Side-chain substitutions in an antibody Fv directed at an H-type lectin domain

A protein surface made of β-strands and loops, and rich in small polar residues, poses a difficult chemical problem. A binder must replace the water around its hydroxyl, amide and acidic groups while making use of the nonpolar side chains scattered among them. The target here, an H-type lectin domain-containing protein from Actinomycetes, presents such a surface to an antibody Fv.

Target sequence: MALVVLPHDLRVSGTLKAGNIASGLLRIVPTPNTPTSMAVTGLNLAGAGAVRAWATANTLVPGSTVVEVSVSDPTSTGFTVVVYRTNDTVTLVRWIAIRDRE

Starting Fv: VH: QVQLVQSGAEVKKPGSSVKVSCKASGGNFNIYIIIWVRQAPGQGLEWMGRILVISGRTNYAQKFQGRVTITADKSTTTAYMELSSLRSEDTAVYYCARWYSYSGKALKNDWGQGTLVTVSS VL: DIQMTQSPSTLSASVGDRVTITCRASQSISSYLAWYQQKPGKAPKLLIYKASNLASGVPSRFSGSGSGTEFTLTISSLQPDDFATYYCQQYRNEPLTFGQGTKLEIK

All structures and outcomes described here are computed predictions, and none is an experimental measurement. Residues are numbered sequentially along each chain, not by an antibody convention. Each variant is compared with the reference, the best design so far, which is initially the starting Fv.

(1) Heavy-chain Ser101Ala removes a CDR-H3 hydroxyl that hydrogen-bonds to target Thr31 and Thr36, from a residue whose backbone pairs with target Pro35 and Ser37. The predicted effect on binding is essentially no change. Alanine gives up the side-chain bonds but preserves the backbone pairing, which suggests that the hydroxyl is dispensable.

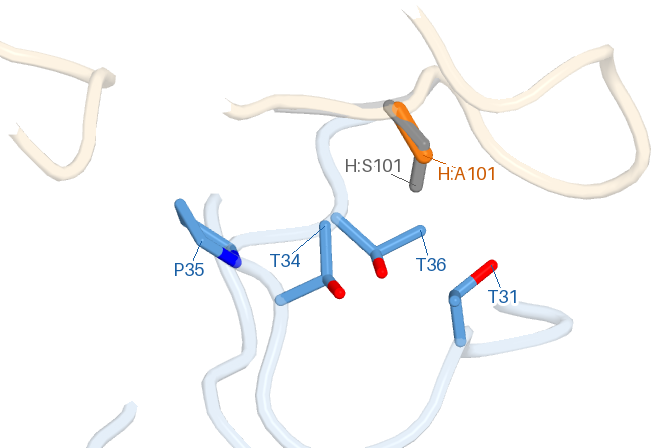
Heavy-chain Ser101Ala, with the old side chain in gray, the new one in orange, and target Thr31, Thr34, Pro35 and Thr36 in blue. Throughout, dashed lines are the polar contacts of just the one model drawn; the text counts only contacts that most of the models share.

(2) Heavy-chain Ser101His puts an imidazole in place of the same hydroxyl, beside target Thr31 and Thr36. If it is introduced, the computed verdict for binding is no change. Histidine lies against Thr31, hydrogen-bonds to it and retains the backbone pairing. Light-chain Leu96 gains contact with target Asn33, while heavy-chain Ser103 and Gly104 lose their bonds to target Val29, and Ser103 leaves target Ile28. These changes may offset one another.

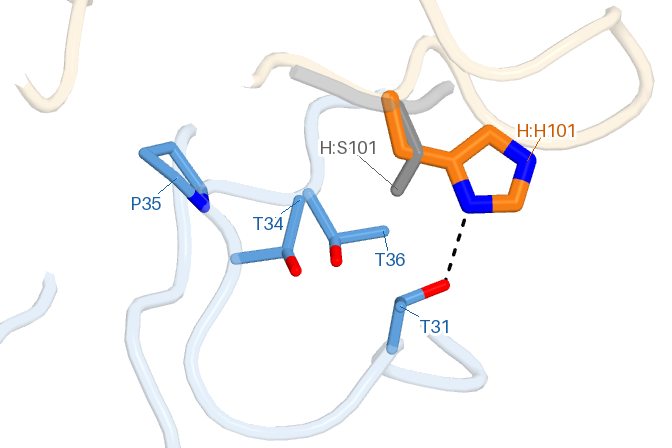
Heavy-chain Ser101His beside target Thr31, Thr34, Pro35 and Thr36.

(3) Heavy-chain Tyr102Val replaces a CDR-H3 aromatic residue that rests on target Ser37. Introduced into this binder, it is predicted to be neutral. Valine only grazes target Thr36 and Ser37. Heavy-chain Gly104 loses its bond to target Val29, and heavy-chain Arg57 gains a salt bridge to target Glu68. The ring appears to supply little that cannot be made up elsewhere.

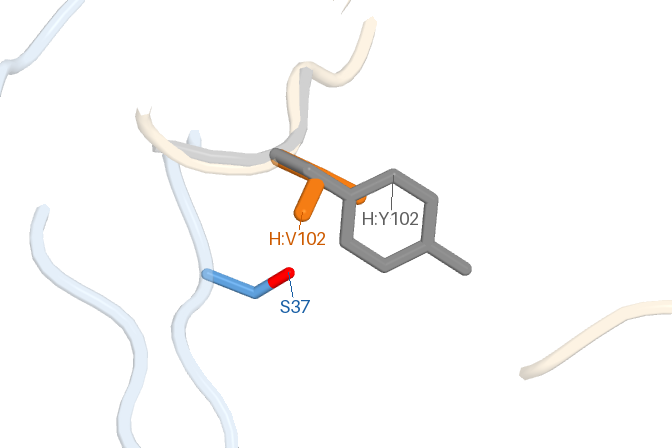
Heavy-chain Tyr102Val beside target Ser37.

(4) Heavy-chain Ser55Ile exchanges a CDR-H2 hydrogen-bond partner of target Glu68 for a branched hydrocarbon. With it installed, the Fv is expected to be an equivalent binder. Both Ile55 and heavy-chain Ile54 now touch Glu68, but heavy-chain Leu52 leaves it and Ile54 leaves target Ser70. Heavy-chain Arg57 shifts its hydrogen bond from the backbone of target Val67 to that of Gly63. The loop seems to find an alternative arrangement of similar worth.

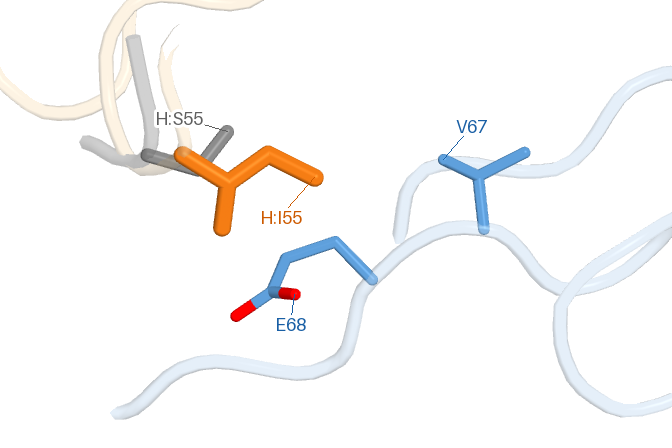
Heavy-chain Ser55Ile with target Val67 and Glu68.

(5) Heavy-chain Gly104Asp adds an acidic side chain where the CDR-H3 backbone pairs with target Val29. Relative to the reference, the variant is modelled as binding about equally well. Aspartate makes no persistent contact with the target, and heavy-chain Ile54 loses touch with target Ser70. The backbone bond at position 104 is therefore probably not essential by itself.

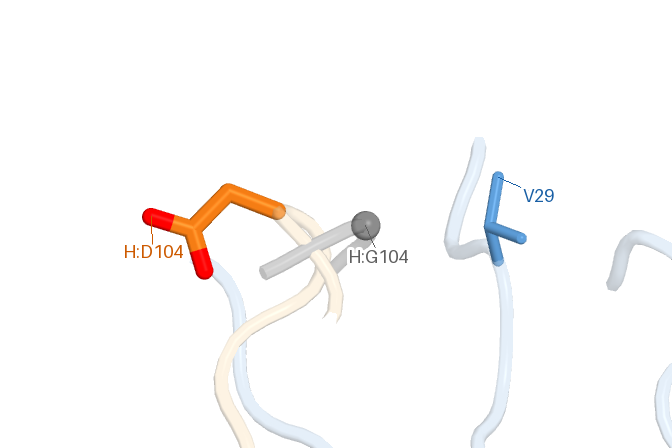
Heavy-chain Gly104Asp near target Val29.

(6) Heavy-chain Val53Ala shortens a CDR-H2 residue that has no lasting contact with the target. The prediction for binding is a gain, and this variant becomes the reference. Alanine does not engage the target either, but heavy-chain Asn30 now meets target Ser72, while heavy-chain Ser101 loses its bond to target Thr36. The benefit is presumably indirect, perhaps because a smaller side chain lets the neighbouring CDR-H1 settle differently.

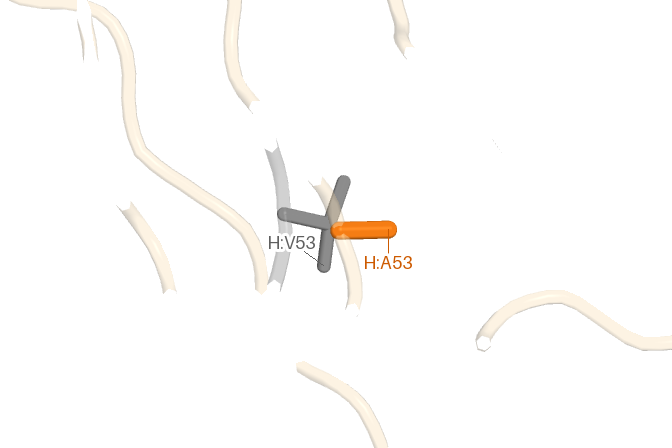
Heavy-chain Val53Ala, with no target residue near enough to be drawn.

(7) Heavy-chain Leu52Ile moves the branch point of a CDR-H2 side chain lying against target Glu68 and Tyr84. If this substitution is made, predicted binding stays about the same. Isoleucine keeps the Tyr84 contact but not that with Glu68, and heavy-chain Ser101 recovers its bond to target Thr36. Either isomer seems an adequate nonpolar partner for the tyrosine ring.

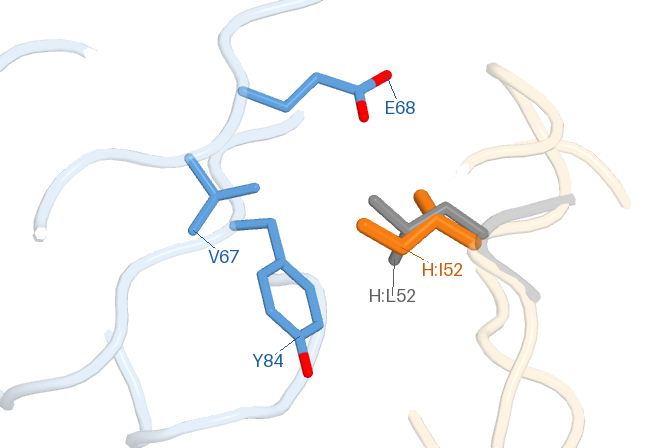
Heavy-chain Leu52Ile with target Val67, Glu68 and Tyr84.

(8) Light-chain Tyr91Thr alters a CDR-L3 residue that touches target Pro32 and bonds through its backbone to target Asn33. In this binder it is a predicted improvement, and it joins heavy-chain Val53Ala in the reference. Threonine keeps the backbone bond and gives up the proline contact. Heavy-chain Ile54 now reaches target Val82, light-chain Tyr32 reaches target Asn87, and heavy-chain Ser101 bonds to target Thr36. Gains on both chains suggest that removing the ring lets the whole Fv seat more closely.

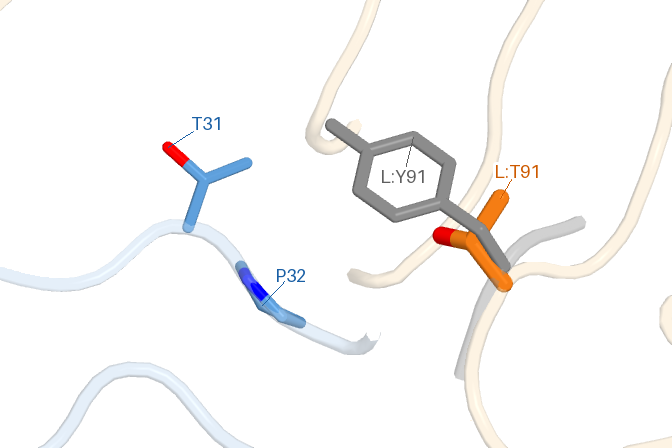
Light-chain Tyr91Thr beside target Thr31 and Pro32.

(9) Heavy-chain Ser103Ala removes a CDR-H3 hydroxyl bonded to the backbone of target Val29; the serine also touches target Ile28 and Met38 and pairs through its backbone with target Ser37. With alanine installed, the Fv is predicted to be a far inferior binder. Only the Ser37 and Met38 interactions survive at this position. Heavy-chain Ser101 and Gly104 lose their bonds to target Thr36 and Val29 respectively, and light-chain Lys50 leaves target Pro32. The hydroxyl may hold the loop in register, although variant 2 loses the Val29 bonds without penalty, so those bonds alone do not explain the result.

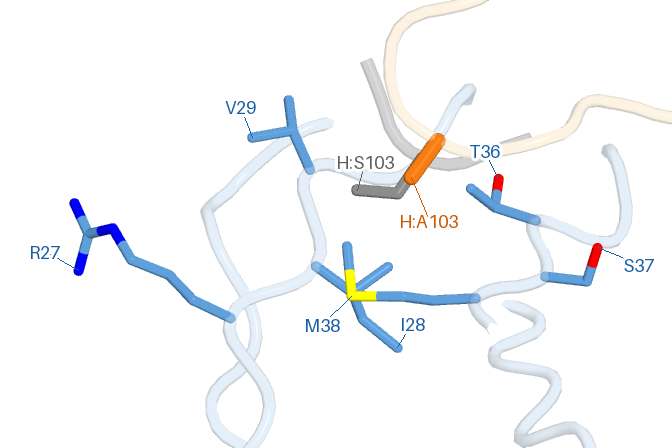
Heavy-chain Ser103Ala among target Arg27, Ile28, Val29, Thr36, Ser37 and Met38.

(10) Heavy-chain Ile31Val trims a methyl group from a CDR-H1 residue that touches target Ser37. Relative to the reference, the variant is a poorer binder in the prediction, so isoleucine stays. Valine still meets Ser37 and also touches target Val82, so the contacts do not account for the loss. The shorter side chain may simply fill the space less completely.

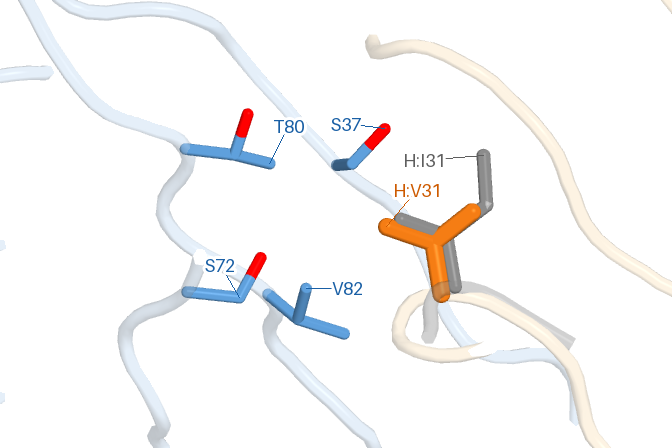
Heavy-chain Ile31Val with target Ser37, Ser72, Thr80 and Val82.

(11) Heavy-chain Ile33Ala cuts back a CDR-H1 side chain resting against target Pro35 and Tyr84. The computed result for binding is a gain, and the substitution is carried into the reference. Alanine retains only the Pro35 contact, but hydrogen bonds form from heavy-chain Asn30 to target Ser72 and from heavy-chain Trp99 to target Thr34. A plausible reading is that the bulk of isoleucine keeps these polar partners from their best geometry.

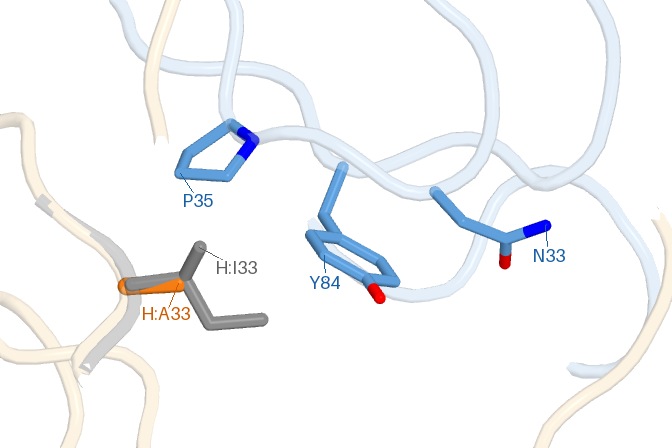
Heavy-chain Ile33Ala with target Asn33, Pro35 and Tyr84.

(12) Light-chain Ala55Gly removes the methyl group of a CDR-L2 residue that makes no sustained contact with the target. If it is introduced, the expected verdict for binding is no change. Glycine likewise stays clear of the target, and light-chain Lys50 loses its contact with target Pro32, apparently at little cost.

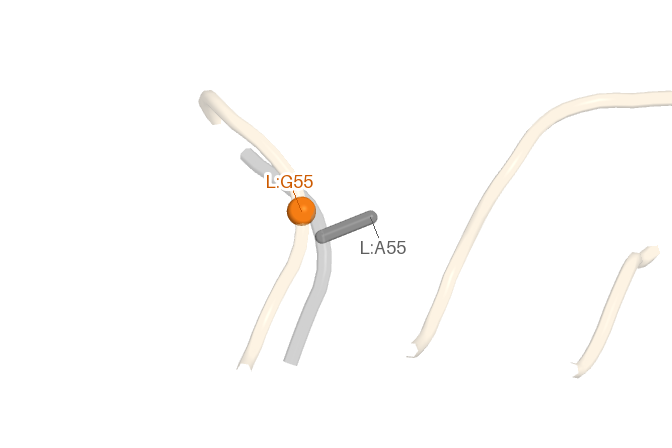
Light-chain Ala55Gly, with no target residue close enough to appear.

(13) Light-chain Lys50Leu removes the charge from a CDR-L2 residue that touches target Pro32 and forms a salt bridge with target Asp88. Placed in this Fv, it is modelled as neutral for binding. Leucine keeps the proline contact, and light-chain Tyr32 gains a hydrogen bond to the Asp88 backbone. That bond may compensate, or the salt bridge may be worth little, as is common near solvent.

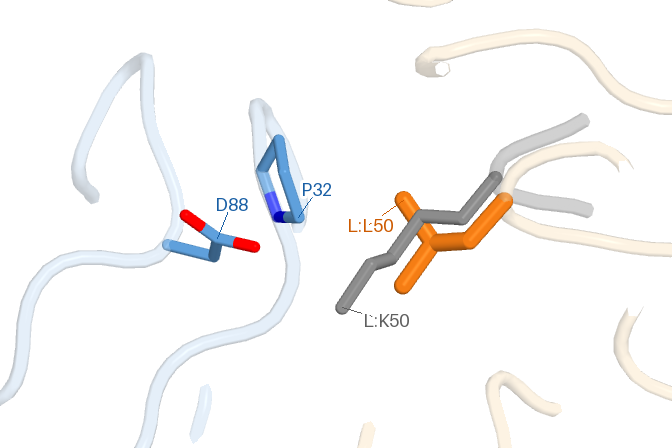
Light-chain Lys50Leu beside target Pro32 and Asp88.

(14) Heavy-chain Ser103Glu places a longer, acidic side chain where serine engages target Ile28, Val29, Ser37 and Met38. With glutamate installed, the Fv is expected to prove an inferior binder. The new residue keeps these interactions and also touches target Thr36, and heavy-chain Arg50 gains a bond to target Tyr84. However, heavy-chain Ser101 and Gly104 again lose their bonds to Thr36 and Val29, and light-chain Tyr32 leaves target Asn87. Since alanine disturbs the same heavy-chain neighbours, the position probably suits a side chain that is both small and polar.

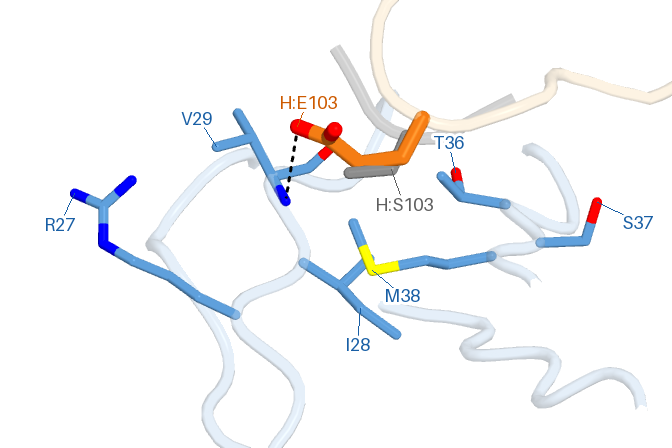
Heavy-chain Ser103Glu among target Arg27, Ile28, Val29, Thr36, Ser37 and Met38.

(15) Light-chain Arg92His changes a CDR-L3 residue whose backbone hydrogen-bonds to target Asn33. Relative to the reference, it gives a binder of equivalent predicted strength. Histidine makes the same bond, and the tolerance probably arises because the interaction belongs to the main chain.

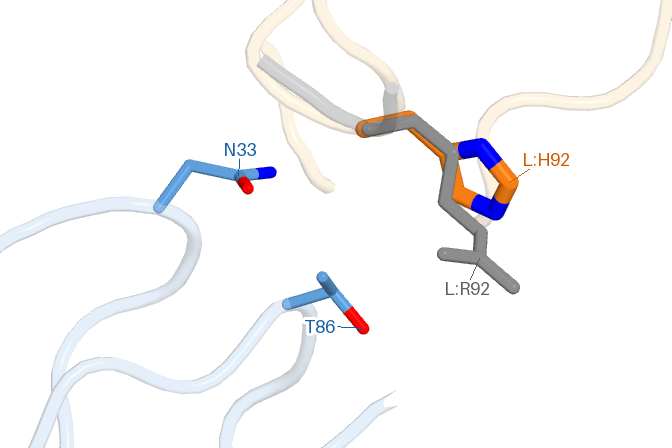
Light-chain Arg92His near target Asn33 and Thr86.

(16) Light-chain Tyr32Ser replaces a CDR-L1 residue that lies across target Pro32, Asn87 and Asp88 and hydrogen-bonds to Asp88. The prediction for binding is no appreciable change. Serine merely brushes Pro32, and heavy-chain Asn30 loses its bond to target Ser72. The contacts do not explain why this costs so little, although the result agrees with variant 13 in suggesting that the region around Asp88 contributes weakly.

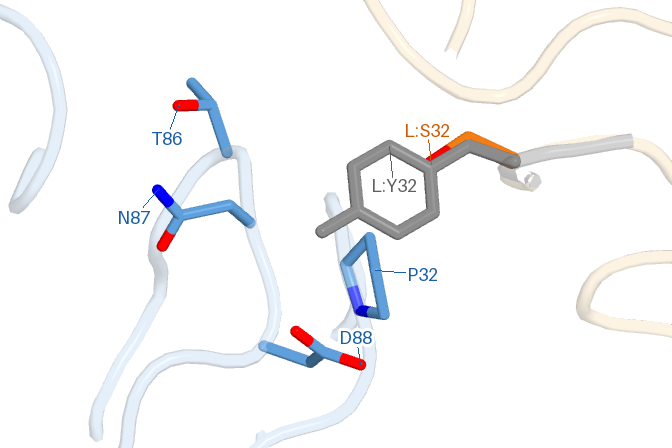
Light-chain Tyr32Ser with target Pro32, Thr86, Asn87 and Asp88.

The best design overall is variant 11, which combines heavy-chain Ile33Ala and Val53Ala with light-chain Tyr91Thr. It is predicted to bind far better than the starting Fv, and its interface is modelled with confidence.

Final Fv: VH: QVQLVQSGAEVKKPGSSVKVSCKASGGNFNIYAIIWVRQAPGQGLEWMGRILAISGRTNYAQKFQGRVTITADKSTTTAYMELSSLRSEDTAVYYCARWYSYSGKALKNDWGQGTLVTVSS VL: DIQMTQSPSTLSASVGDRVTITCRASQSISSYLAWYQQKPGKAPKLLIYKASNLASGVPSRFSGSGSGTEFTLTISSLQPDDFATYYCQQTRNEPLTFGQGTKLEIK

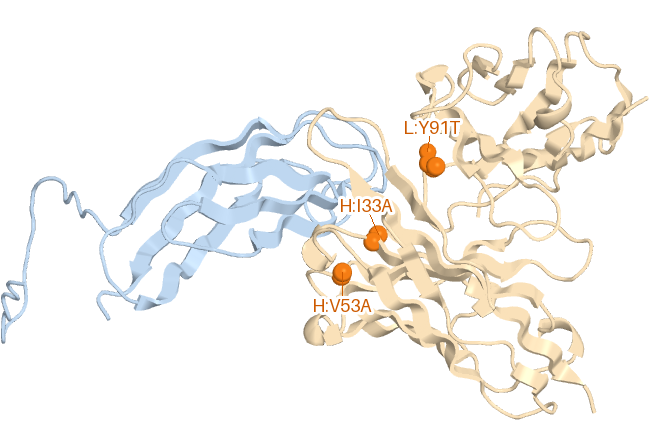
The final complex, with the target in pale blue, the Fv in pale orange, and the side chains that differ from the start as orange spheres.

Against this target, the predictions favor a CDR-H3 whose backbone pairs with target Pro35 and Ser37, with a small hydrogen-bonding serine at heavy-chain position 103 reaching the backbone of target Val29. They also favor isoleucine over valine at heavy-chain position 31, against target Ser37 and Val82. Around these positions, an aliphatic side chain at heavy-chain 52 meets target Tyr84, heavy-chain Trp99 engages target Thr34, and the backbone of light-chain 91 and 92 bonds to target Asn33. Reduced bulk is preferred at heavy-chain 33 and 53 (alanine) and light-chain 91 (threonine), apparently because it lets other residues approach the target.

Heavy-chain positions 55, 101, 102 and 104 and light-chain positions 32, 50, 55 and 92 tolerate the single substitutions examined, even where a hydrogen bond or salt bridge is lost. What the predictions advise against is removing the hydroxyl of heavy-chain Ser103 or replacing it with a long acidic group, shortening heavy-chain Ile31, and restoring the larger side chains at heavy-chain 33 and 53 or light-chain 91.